The target was a DUF2635 domain-containing protein from Arsenophonus nasoniae; the sequence used may be a single domain of it. The binder, an antibody Fv, addressed a site of strands and loops mixing aromatic, aliphatic and charged side chains. All structures and outcomes here were computed, and none was checked by experiment.

Target: MSYQRLWFVKPKDNRLVPVPYYPDDPLMLLPEEGMWIKENQYWRNRRDDGDIKILDIRDPDNPVRKQPKTTDKTDKKVSEE

Starting Fv: VH: QVQLLESGAELARPGASVKLSCKASGYTSTNYVMQWVRQRPGQGLEWIGAIQFLTGATRYSQKFKGKATLTADTSSSTASMQLSSLASEDSAVYYCARGLFALEYWGQGTSVTVSS VL: DIQMTQSPSSLSASLGGKVTITCKANQDIDDELAWYQHKPGKGPRLLIYYTDLLQSGISSRFSGSGSGRDYSFSISNLEPEDAATYYCLQFGSSSRTFGGGTKLEIK

Here is the predicted structure of the unmutated complex.
């Protein structure tokens, strides 16, 4: 059983970030609340260009994922750092 | 909270056209795709197509090319689907759903009945 | 042009039990598969996407697995509200294809 690494990403600073579905047809934009995507060179480029934030990673060694925190209207951090 | 509110039930004659609407609230519609799905009586779900609010870009299932026309109005956050040349097989419940890959949030459905 | 074969078409099970539903694609869809619950008079509800990622707010009684062309969906510890029709959806191409659905009855 194989799977790819997924990233949970949000647009940085309300940038309009295309989500490629086919190579030549960027039909969709990355939603404000974020979404899981398959990590690949396109998304690595978006990270390196500062277009997205990576907020969570589905690791190949741990495919079971905890529920995300609350919605994009987040409360304060609970970790007291 | 995300809400998709679909227009009311439609009764139409064969050969007519109807326009269904889906008003989005609780999020910034310009960043999202609206998709459309139907369910005929006693049948499963069928994907119709998708539209990106910001650009107006569309993608259609091959079956619904020429049958469905998708539009979006960013100022009112409303996606619309026009069904043309209605026939009895177009009688169904039609759903709008928001989502990029998977369809995350769904409207309540609009019933369309085509009868003589 | 991806076809999805969902099995079984209907299913009856007891409260507290477990059921498993399968979907098979006619080509590799690379884990790009979601599962939905649909009750009459309501819009479908997303349960699982990317094969095994549980949607926010969905009970961990729902689970998914699979790869390539073969995918499974399970509900454990069945409750009365689980009576519904369940669908898989592939999104591994430019179009979307739903499986034929599985009507689950709780007896």
């Amino acid at each position: 059983m194989s799977y790819q690494r997924l990233w949970f990403v949000k647009p940085k600073d309300n940038r309009l970030v295309p989500v490629p579905y086919y190579p030549d047809d960027p039909l969709m934009l990355l939603p404000e609340e974020g979404m899981w995507i398959k990590e690949n060179q396109y998304w690595r480029n978006r990270r390196d260009d500062g277009d997205i934030k990576i907020l969570d990673i589905r690791d190949p060694d741990n495919p079971v994922r905890k529920q995300p925190k609350t919605t994009d209207k987040t409360d304060k951090k609970v970790s007291e750092e | 909270q995300v809400q998709l509110l679909e227009s009311g039930a439609e009764l139409a004659r064969p050969g007519a056209s109807v326009k269904l609407s889906c008003k989005a609230s609780g999020y910034t519609s310009t960043n999202y795709v609206m998709q459309w799905v139907r369910q005929r009586p006693g049948q499963g779900l069928e994907w119709i197509g998708a539209i990106q609010f910001l650009t107006g870009a569309t993608r259609y299932s091959q079956k619904f090319k020429g049958k469905a026309t998708l539009t979006a109005d960013t100022s009112s956050s409303t996606a619309s689907m026009q069904l043309s040349s209605l026939a009895s097989e177009d009688s169904a419940v039609y759903y709008c759903a928001r989502g990029l890959f998977a369809l995350e949030y769904w409207g309540q459905g609009t019933s369309v009945t085509v009868s003589s | 042009d991806i076809q999805m074969t969902q099995s079984p078409s209907s299913l009856s099970a007891s409260l507290g039990g477990k059921v498993t539903i399968t979907c098979k694609a006619n080509q590799d869809i690379d884990d790009e598969l979601a599962w939905y619950q649909h009750k009459p008079g309501k819009g479908p509800r997303l349960l699982i996407y990317y094969t095994d990622l549980l949607q926010s707010g969905i009970s961990s009684r729902f689970s998914g697995s699979g790869s390539g062309r073969d995918y499974s969906f399970s509900i454990s510890n069945l409750e009365p509200e689980d009576a519904a029709t369940y669908y898989c959806l592939q999104f591994g191409s430019s179009s979307r294809t739903f499986g034929g659905g599985t009507k689950l009855e709780i007896k």

Numbering runs sequentially along each chain, not by an antibody scheme. Binder residues carry VH or VL, and residues without a prefix are the target's. The starting Fv was the first reference, and each candidate was built on and compared with the reference of the time.

Following VL R96A, the complex was predicted to be less stable. The CDR-L3 arginine had lain against Tyr21 and hydrogen-bonded to it. Alanine can do neither, which may explain the decline, though the candidate could not be placed reliably on the target.

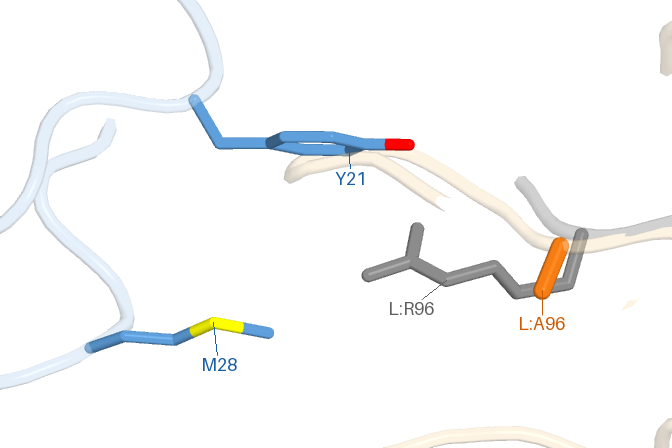
VL R96A laid onto the earlier pose near Tyr21 and Met28, with the old side chain gray, the new one orange and target residues blue. Here and below, any dashes link polar atoms that lie close in one sampled model; some don't hold up in repeat predictions, and the text doesn't count them.

VH F101N + VL L33V + VL F91Y — predicted call: worse. VH Phe101 in CDR-H3 had rested against Tyr21 and Met35, while neither VL position had a steady contact. Putting a small amide on that hydrophobic patch was a plausible cause, but the pose was uncertain and the substitutions could not be separated.

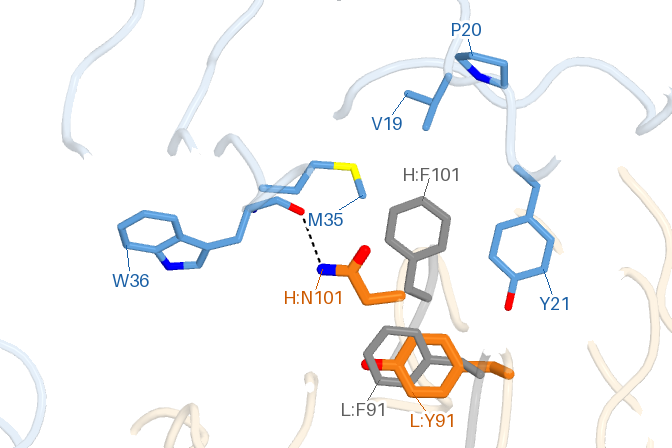
VH F101N and VL F91Y with Val19, Pro20, Tyr21, Met35 and Trp36.

Within the binder, VL R96K did not appreciably alter predicted affinity, and the reference was kept. No dependable pose showed whether lysine took over the arginine's hold on Tyr21. Since alanine had fared worse, a long, positive side chain may be what mattered beside that ring.

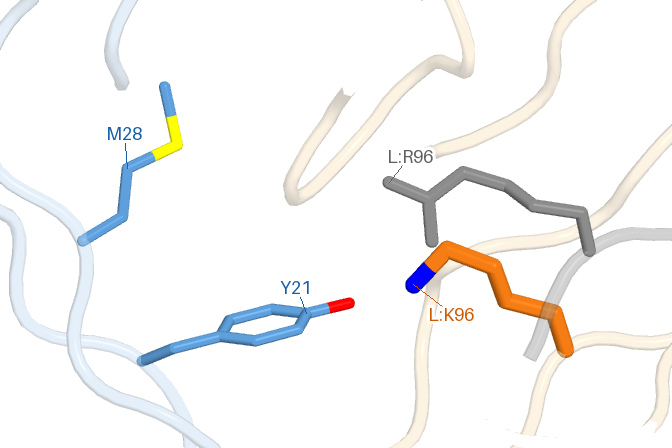
VL R96K near Tyr21 and Met28.

With VH A50F, the modelled complex was about equally stable. The CDR-H2 alanine had made no lasting contact, whereas phenylalanine reached Pro26 and Met28, and VH Leu100 picked up Val19. The extra hydrophobic contact brought no evident benefit, and the substitution was not retained.

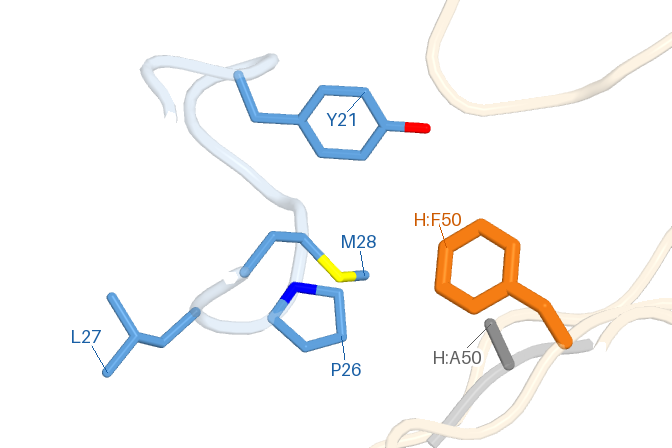
VH A50F with Tyr21, Pro26, Leu27 and Met28.

VH N31H — predicted call: no real difference. The CDR-H1 asparagine had only grazed Leu29, Pro31 and Glu32. Histidine settled against Leu29 with a backbone-to-backbone hydrogen bond, but VL Tyr49 lost its bond to Trp36. Gains and losses may have cancelled, and the reference stood.

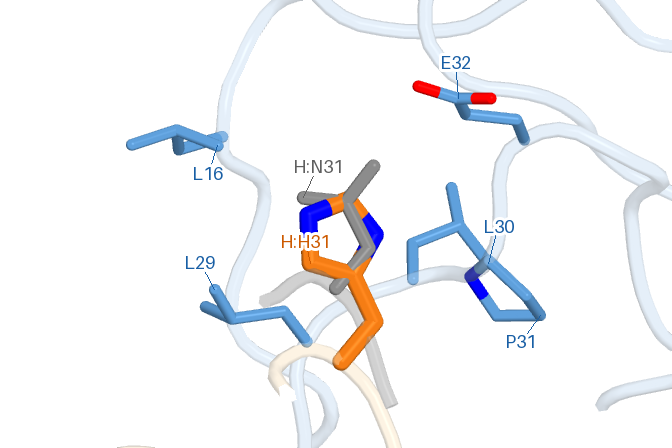
VH N31H with Leu16 and the stretch from Leu29 to Glu32.

The combination VH S29Y + VL D52A + VL L53Y increased predicted affinity and became the reference. In CDR-H1, VH Tyr29 leaned on Glu32, where serine had had no steady partner. In CDR-L2, VL Ala52 traded the aspartate's salt bridge with Arg58 for contact with Tyr3. VL Leu53 had touched Trp36 and Arg58; the tyrosine spanned Tyr3, Leu6, Arg58 and Pro63 and hydrogen-bonded to the Gln4 backbone. Engaging the target's N-terminal segment probably helped, but the pose also shifted, and this candidate alone could not apportion credit.

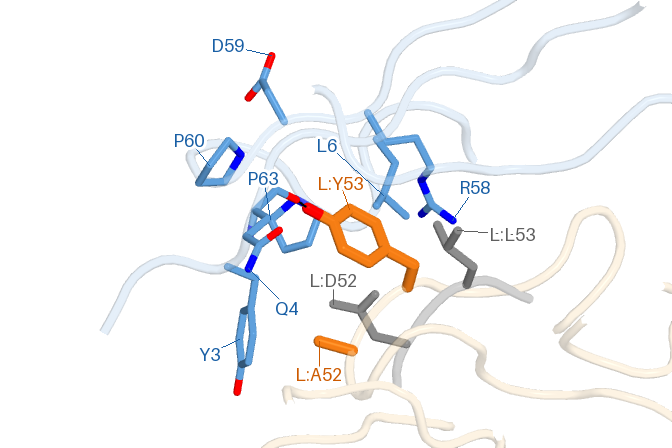
VL L53Y and VL D52A with Tyr3, Gln4, Leu6, Arg58 and nearby residues.

After VL S94P, the complex was computed to be more stable, and the proline was carried forward. In the reference, this CDR-L3 serine had only brushed Tyr22 and Asp25. Proline sat against Tyr22, and its ring may have suited the aromatic face while stiffening the loop.

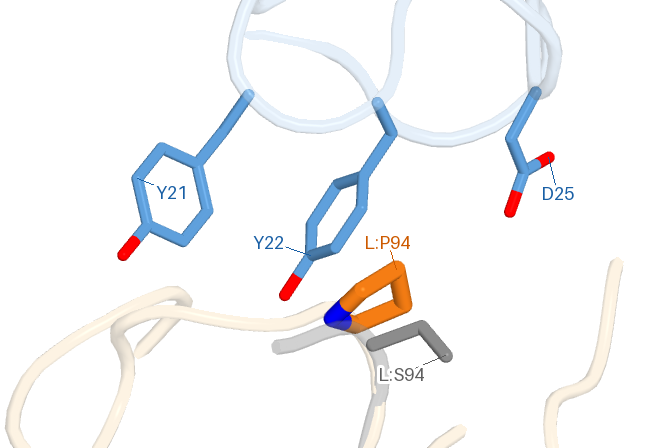
VL S94P with Tyr21, Tyr22 and Asp25.

VL A52D — predicted call: far worse. The restored aspartate lost alanine's contact with Tyr3 and did not recover the original salt bridge. VL Asp31 and VL Thr51 also let go of Tyr3. In this pose, a carboxylate that is costly to strip of water seemed a poor neighbour for that ring.

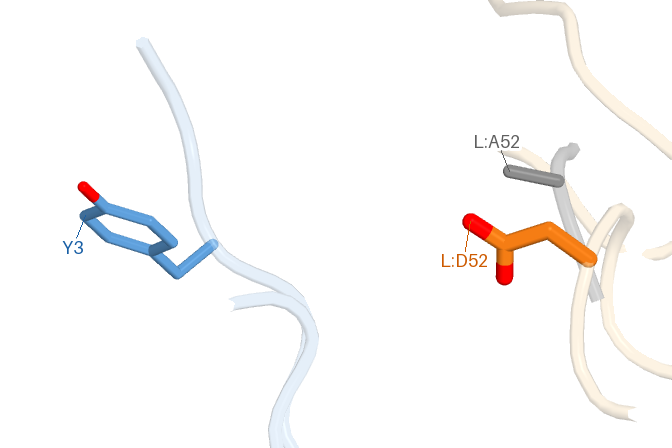
VL A52D beside Tyr3.

VH Q52W sharply decreased predicted affinity. The CDR-H2 glutamine had lightly touched Leu27 and Leu29, while tryptophan lay against Pro26. CDR-H1 gained contact with Leu29, but VH Tyr29 and VH Thr30 lost Glu32, and VH Asn31 lost its bond to the Leu30 backbone. The bulky indole may have pushed the binder out of register with this loop.

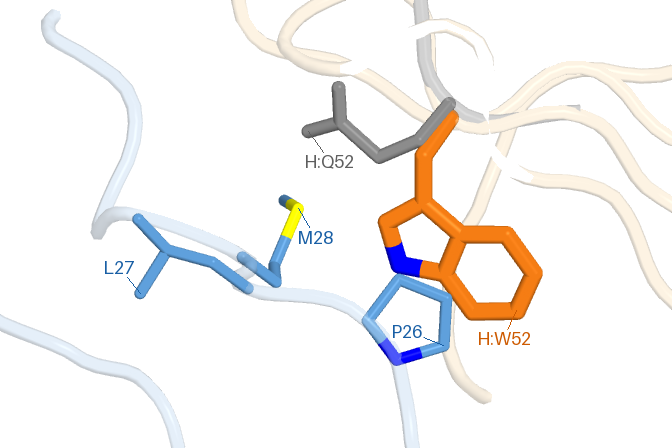
VH Q52W with Pro26, Leu27 and Met28, the old binder laid onto the new pose.

Following VL G92K, the modelled complex was more stable, making this the new reference. The CDR-L3 glycine had scarcely reached Tyr21, whereas lysine lay along Tyr22, as its long aliphatic stem allows. VL Pro94 gained Tyr21, and hydrogen bonds appeared from VH Tyr29 to Lys10 and from VH Gln52 to the Leu29 backbone, although VH Asn31 gave up some contact. The benefit may thus have been spread across the interface.

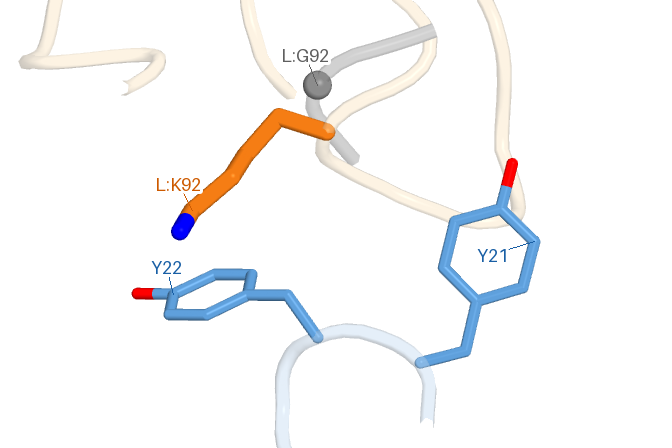
VL G92K with Tyr21 and Tyr22.

VH Q52N + VL Y53I + VL P94S — predicted call: far worse. All the replaced residues had been engaged: VH Gln52 with Met28 and Leu29, VL Tyr53 with Tyr3, Gln4, Leu6 and Arg58, and VL Pro94 with Tyr21 and Tyr22. Shorter side chains and lost rings could have weakened each region, but no trustworthy pose emerged to show which mattered.

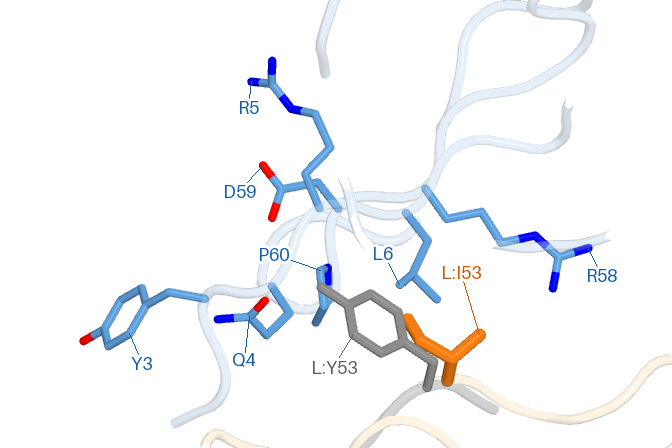
VL Y53I with Tyr3 to Leu6 and Arg58 to Pro60.

Together, VH T58L + VL D31Y + VL P94R greatly decreased predicted affinity. VL Arg94 kept contact with Tyr22 and formed a salt bridge with Asp25, but lacked proline's contact with Tyr21. VH Leu58 in CDR-H2 lost threonine's faint touch on Met28, and VL Tyr31 in CDR-L1 skimmed Ser2 instead of Tyr3. The VH hydrogen bonds to Lys10 and Leu29 also disappeared. Whichever substitution was responsible, the new salt bridge did not compensate.

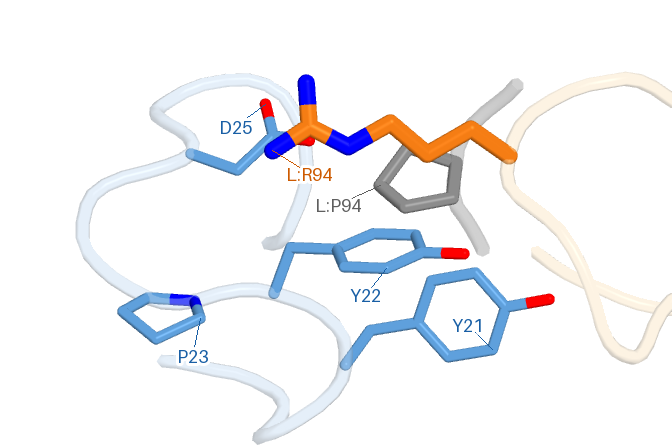
VL P94R with Tyr21, Tyr22, Pro23 and Asp25.

With VL F91Y alone, the complex was predicted to be less stable. Both residues bonded to Tyr21 through their CDR-L3 backbone, so the hydroxyl added no target contact. VH Asn31 regained Leu30 and Glu32, but the VH bonds to Lys10 and Leu29 were lost. The effect appeared indirect, and the local contacts did not explain it.

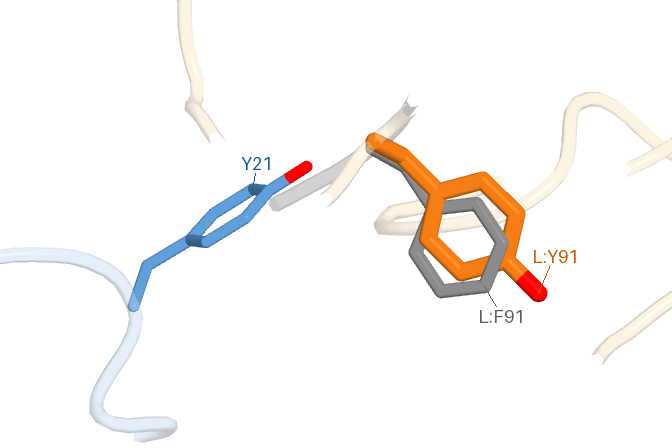
VL F91Y beside Tyr21.

VL Y49I — predicted call: better, and it became the reference. This framework tyrosine had touched Leu6 and Trp36 and hydrogen-bonded to Trp36 and Arg58, yet isoleucine held no steady contact. Elsewhere, VL Ser93 gained a backbone hydrogen bond to Tyr21, and VH Asn31 met Glu32. The smaller residue may have let the Fv seat better, though the contacts alone hardly accounted for the gain.

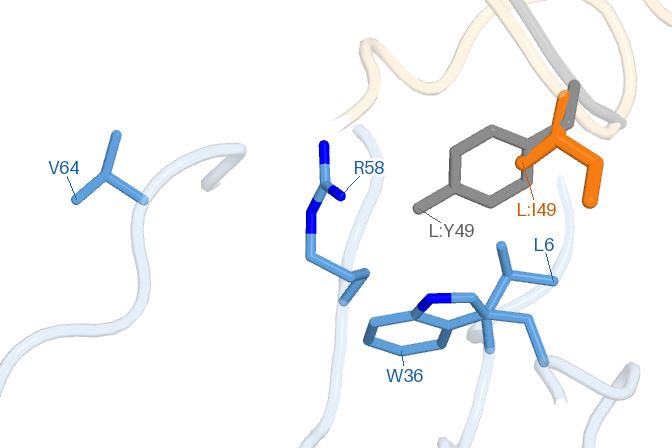
VL Y49I with Leu6, Trp36, Arg58 and Val64.

VL D31N left predicted affinity essentially unaltered and was not kept. Aspartate and asparagine both rested against Tyr3, suggesting that charge mattered little at this CDR-L1 position.

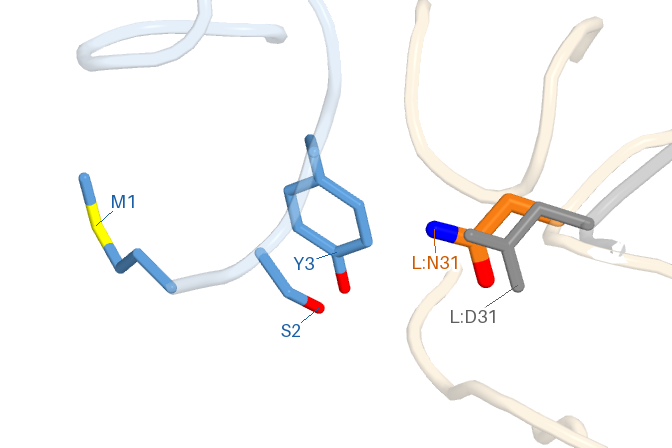
VL D31N with Met1, Ser2 and Tyr3.

Following VL Y53L, the computed complex was less stable. Leucine kept Leu6 and Arg58 and touched Trp36, but gave up Tyr3, Asp59, Pro60 and the hydrogen bond to the Gln4 backbone. VH contacts with Lys10 and Met28 also fell away. This reversal isolated the tyrosine's value, which probably came from its broad ring and hydroxyl.

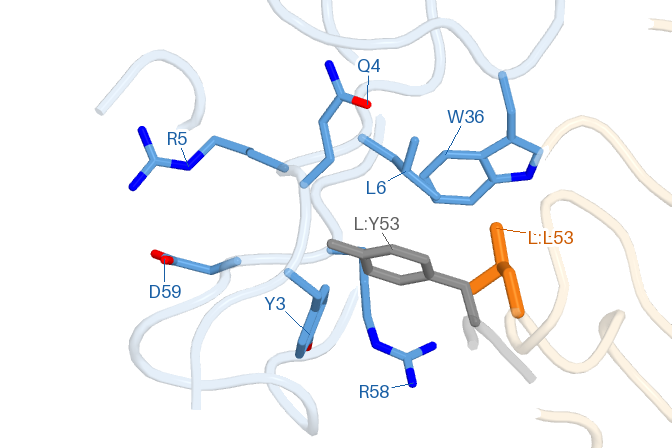
VL Y53L with Tyr3 to Leu6, Trp36, Arg58 and Asp59.

The best design overall carried VH S29Y + VL Y49I + VL D52A + VL L53Y + VL G92K + VL S94P. It was predicted to bind far better than the starting Fv, with a confidently modelled interface.

Final Fv: VH: QVQLLESGAELARPGASVKLSCKASGYTYTNYVMQWVRQRPGQGLEWIGAIQFLTGATRYSQKFKGKATLTADTSSSTASMQLSSLASEDSAVYYCARGLFALEYWGQGTSVTVSS VL: DIQMTQSPSSLSASLGGKVTITCKANQDIDDELAWYQHKPGKGPRLLIIYTAYLQSGISSRFSGSGSGRDYSFSISNLEPEDAATYYCLQFKSPSRTFGGGTKLEIK

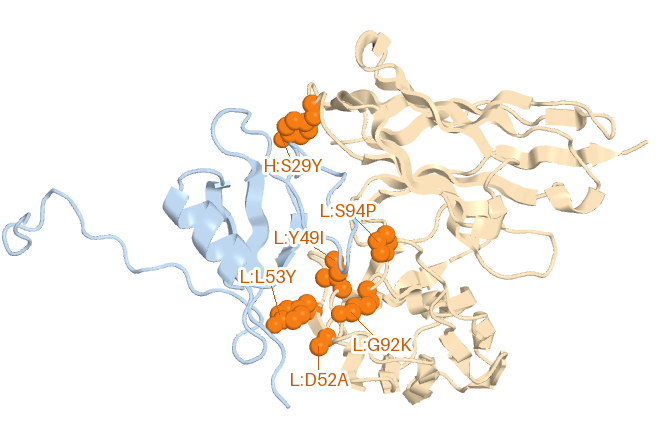
The final complex, with the target pale blue, the binder pale orange and side chains differing from the start as orange spheres.

For this target, the predictions favored a small, uncharged VL 52 against Tyr3 and a tyrosine at VL 53 bridging the N-terminal segment and Arg58. Around Tyr21 and Tyr22, they favored phenylalanine at VL 91, proline at VL 94, a long positive residue at VL 96, and lysine over glycine at VL 92, although that lysine had no steady contact in the final model. Isoleucine was preferred to tyrosine at VL 49.

The modelled interface also rested on hydrophobic VH Leu100 and VH Phe101 over Val19 and Met35, VL Tyr50 against Trp36, VH Gln52 along Leu29, and CDR-H1 at Glu32, where VH Tyr29 was never tested alone. Salt bridges persisted from VH Arg59 to Asp25, VH Arg98 to Glu33 and VL Glu32 to Lys38. The predictions disfavored aspartate at VL 52 in the final orientation, tryptophan at VH 52, leucine at VL 53, tyrosine at VL 91 and alanine at VL 96. An added contact was no dependable gain, especially when others slipped elsewhere.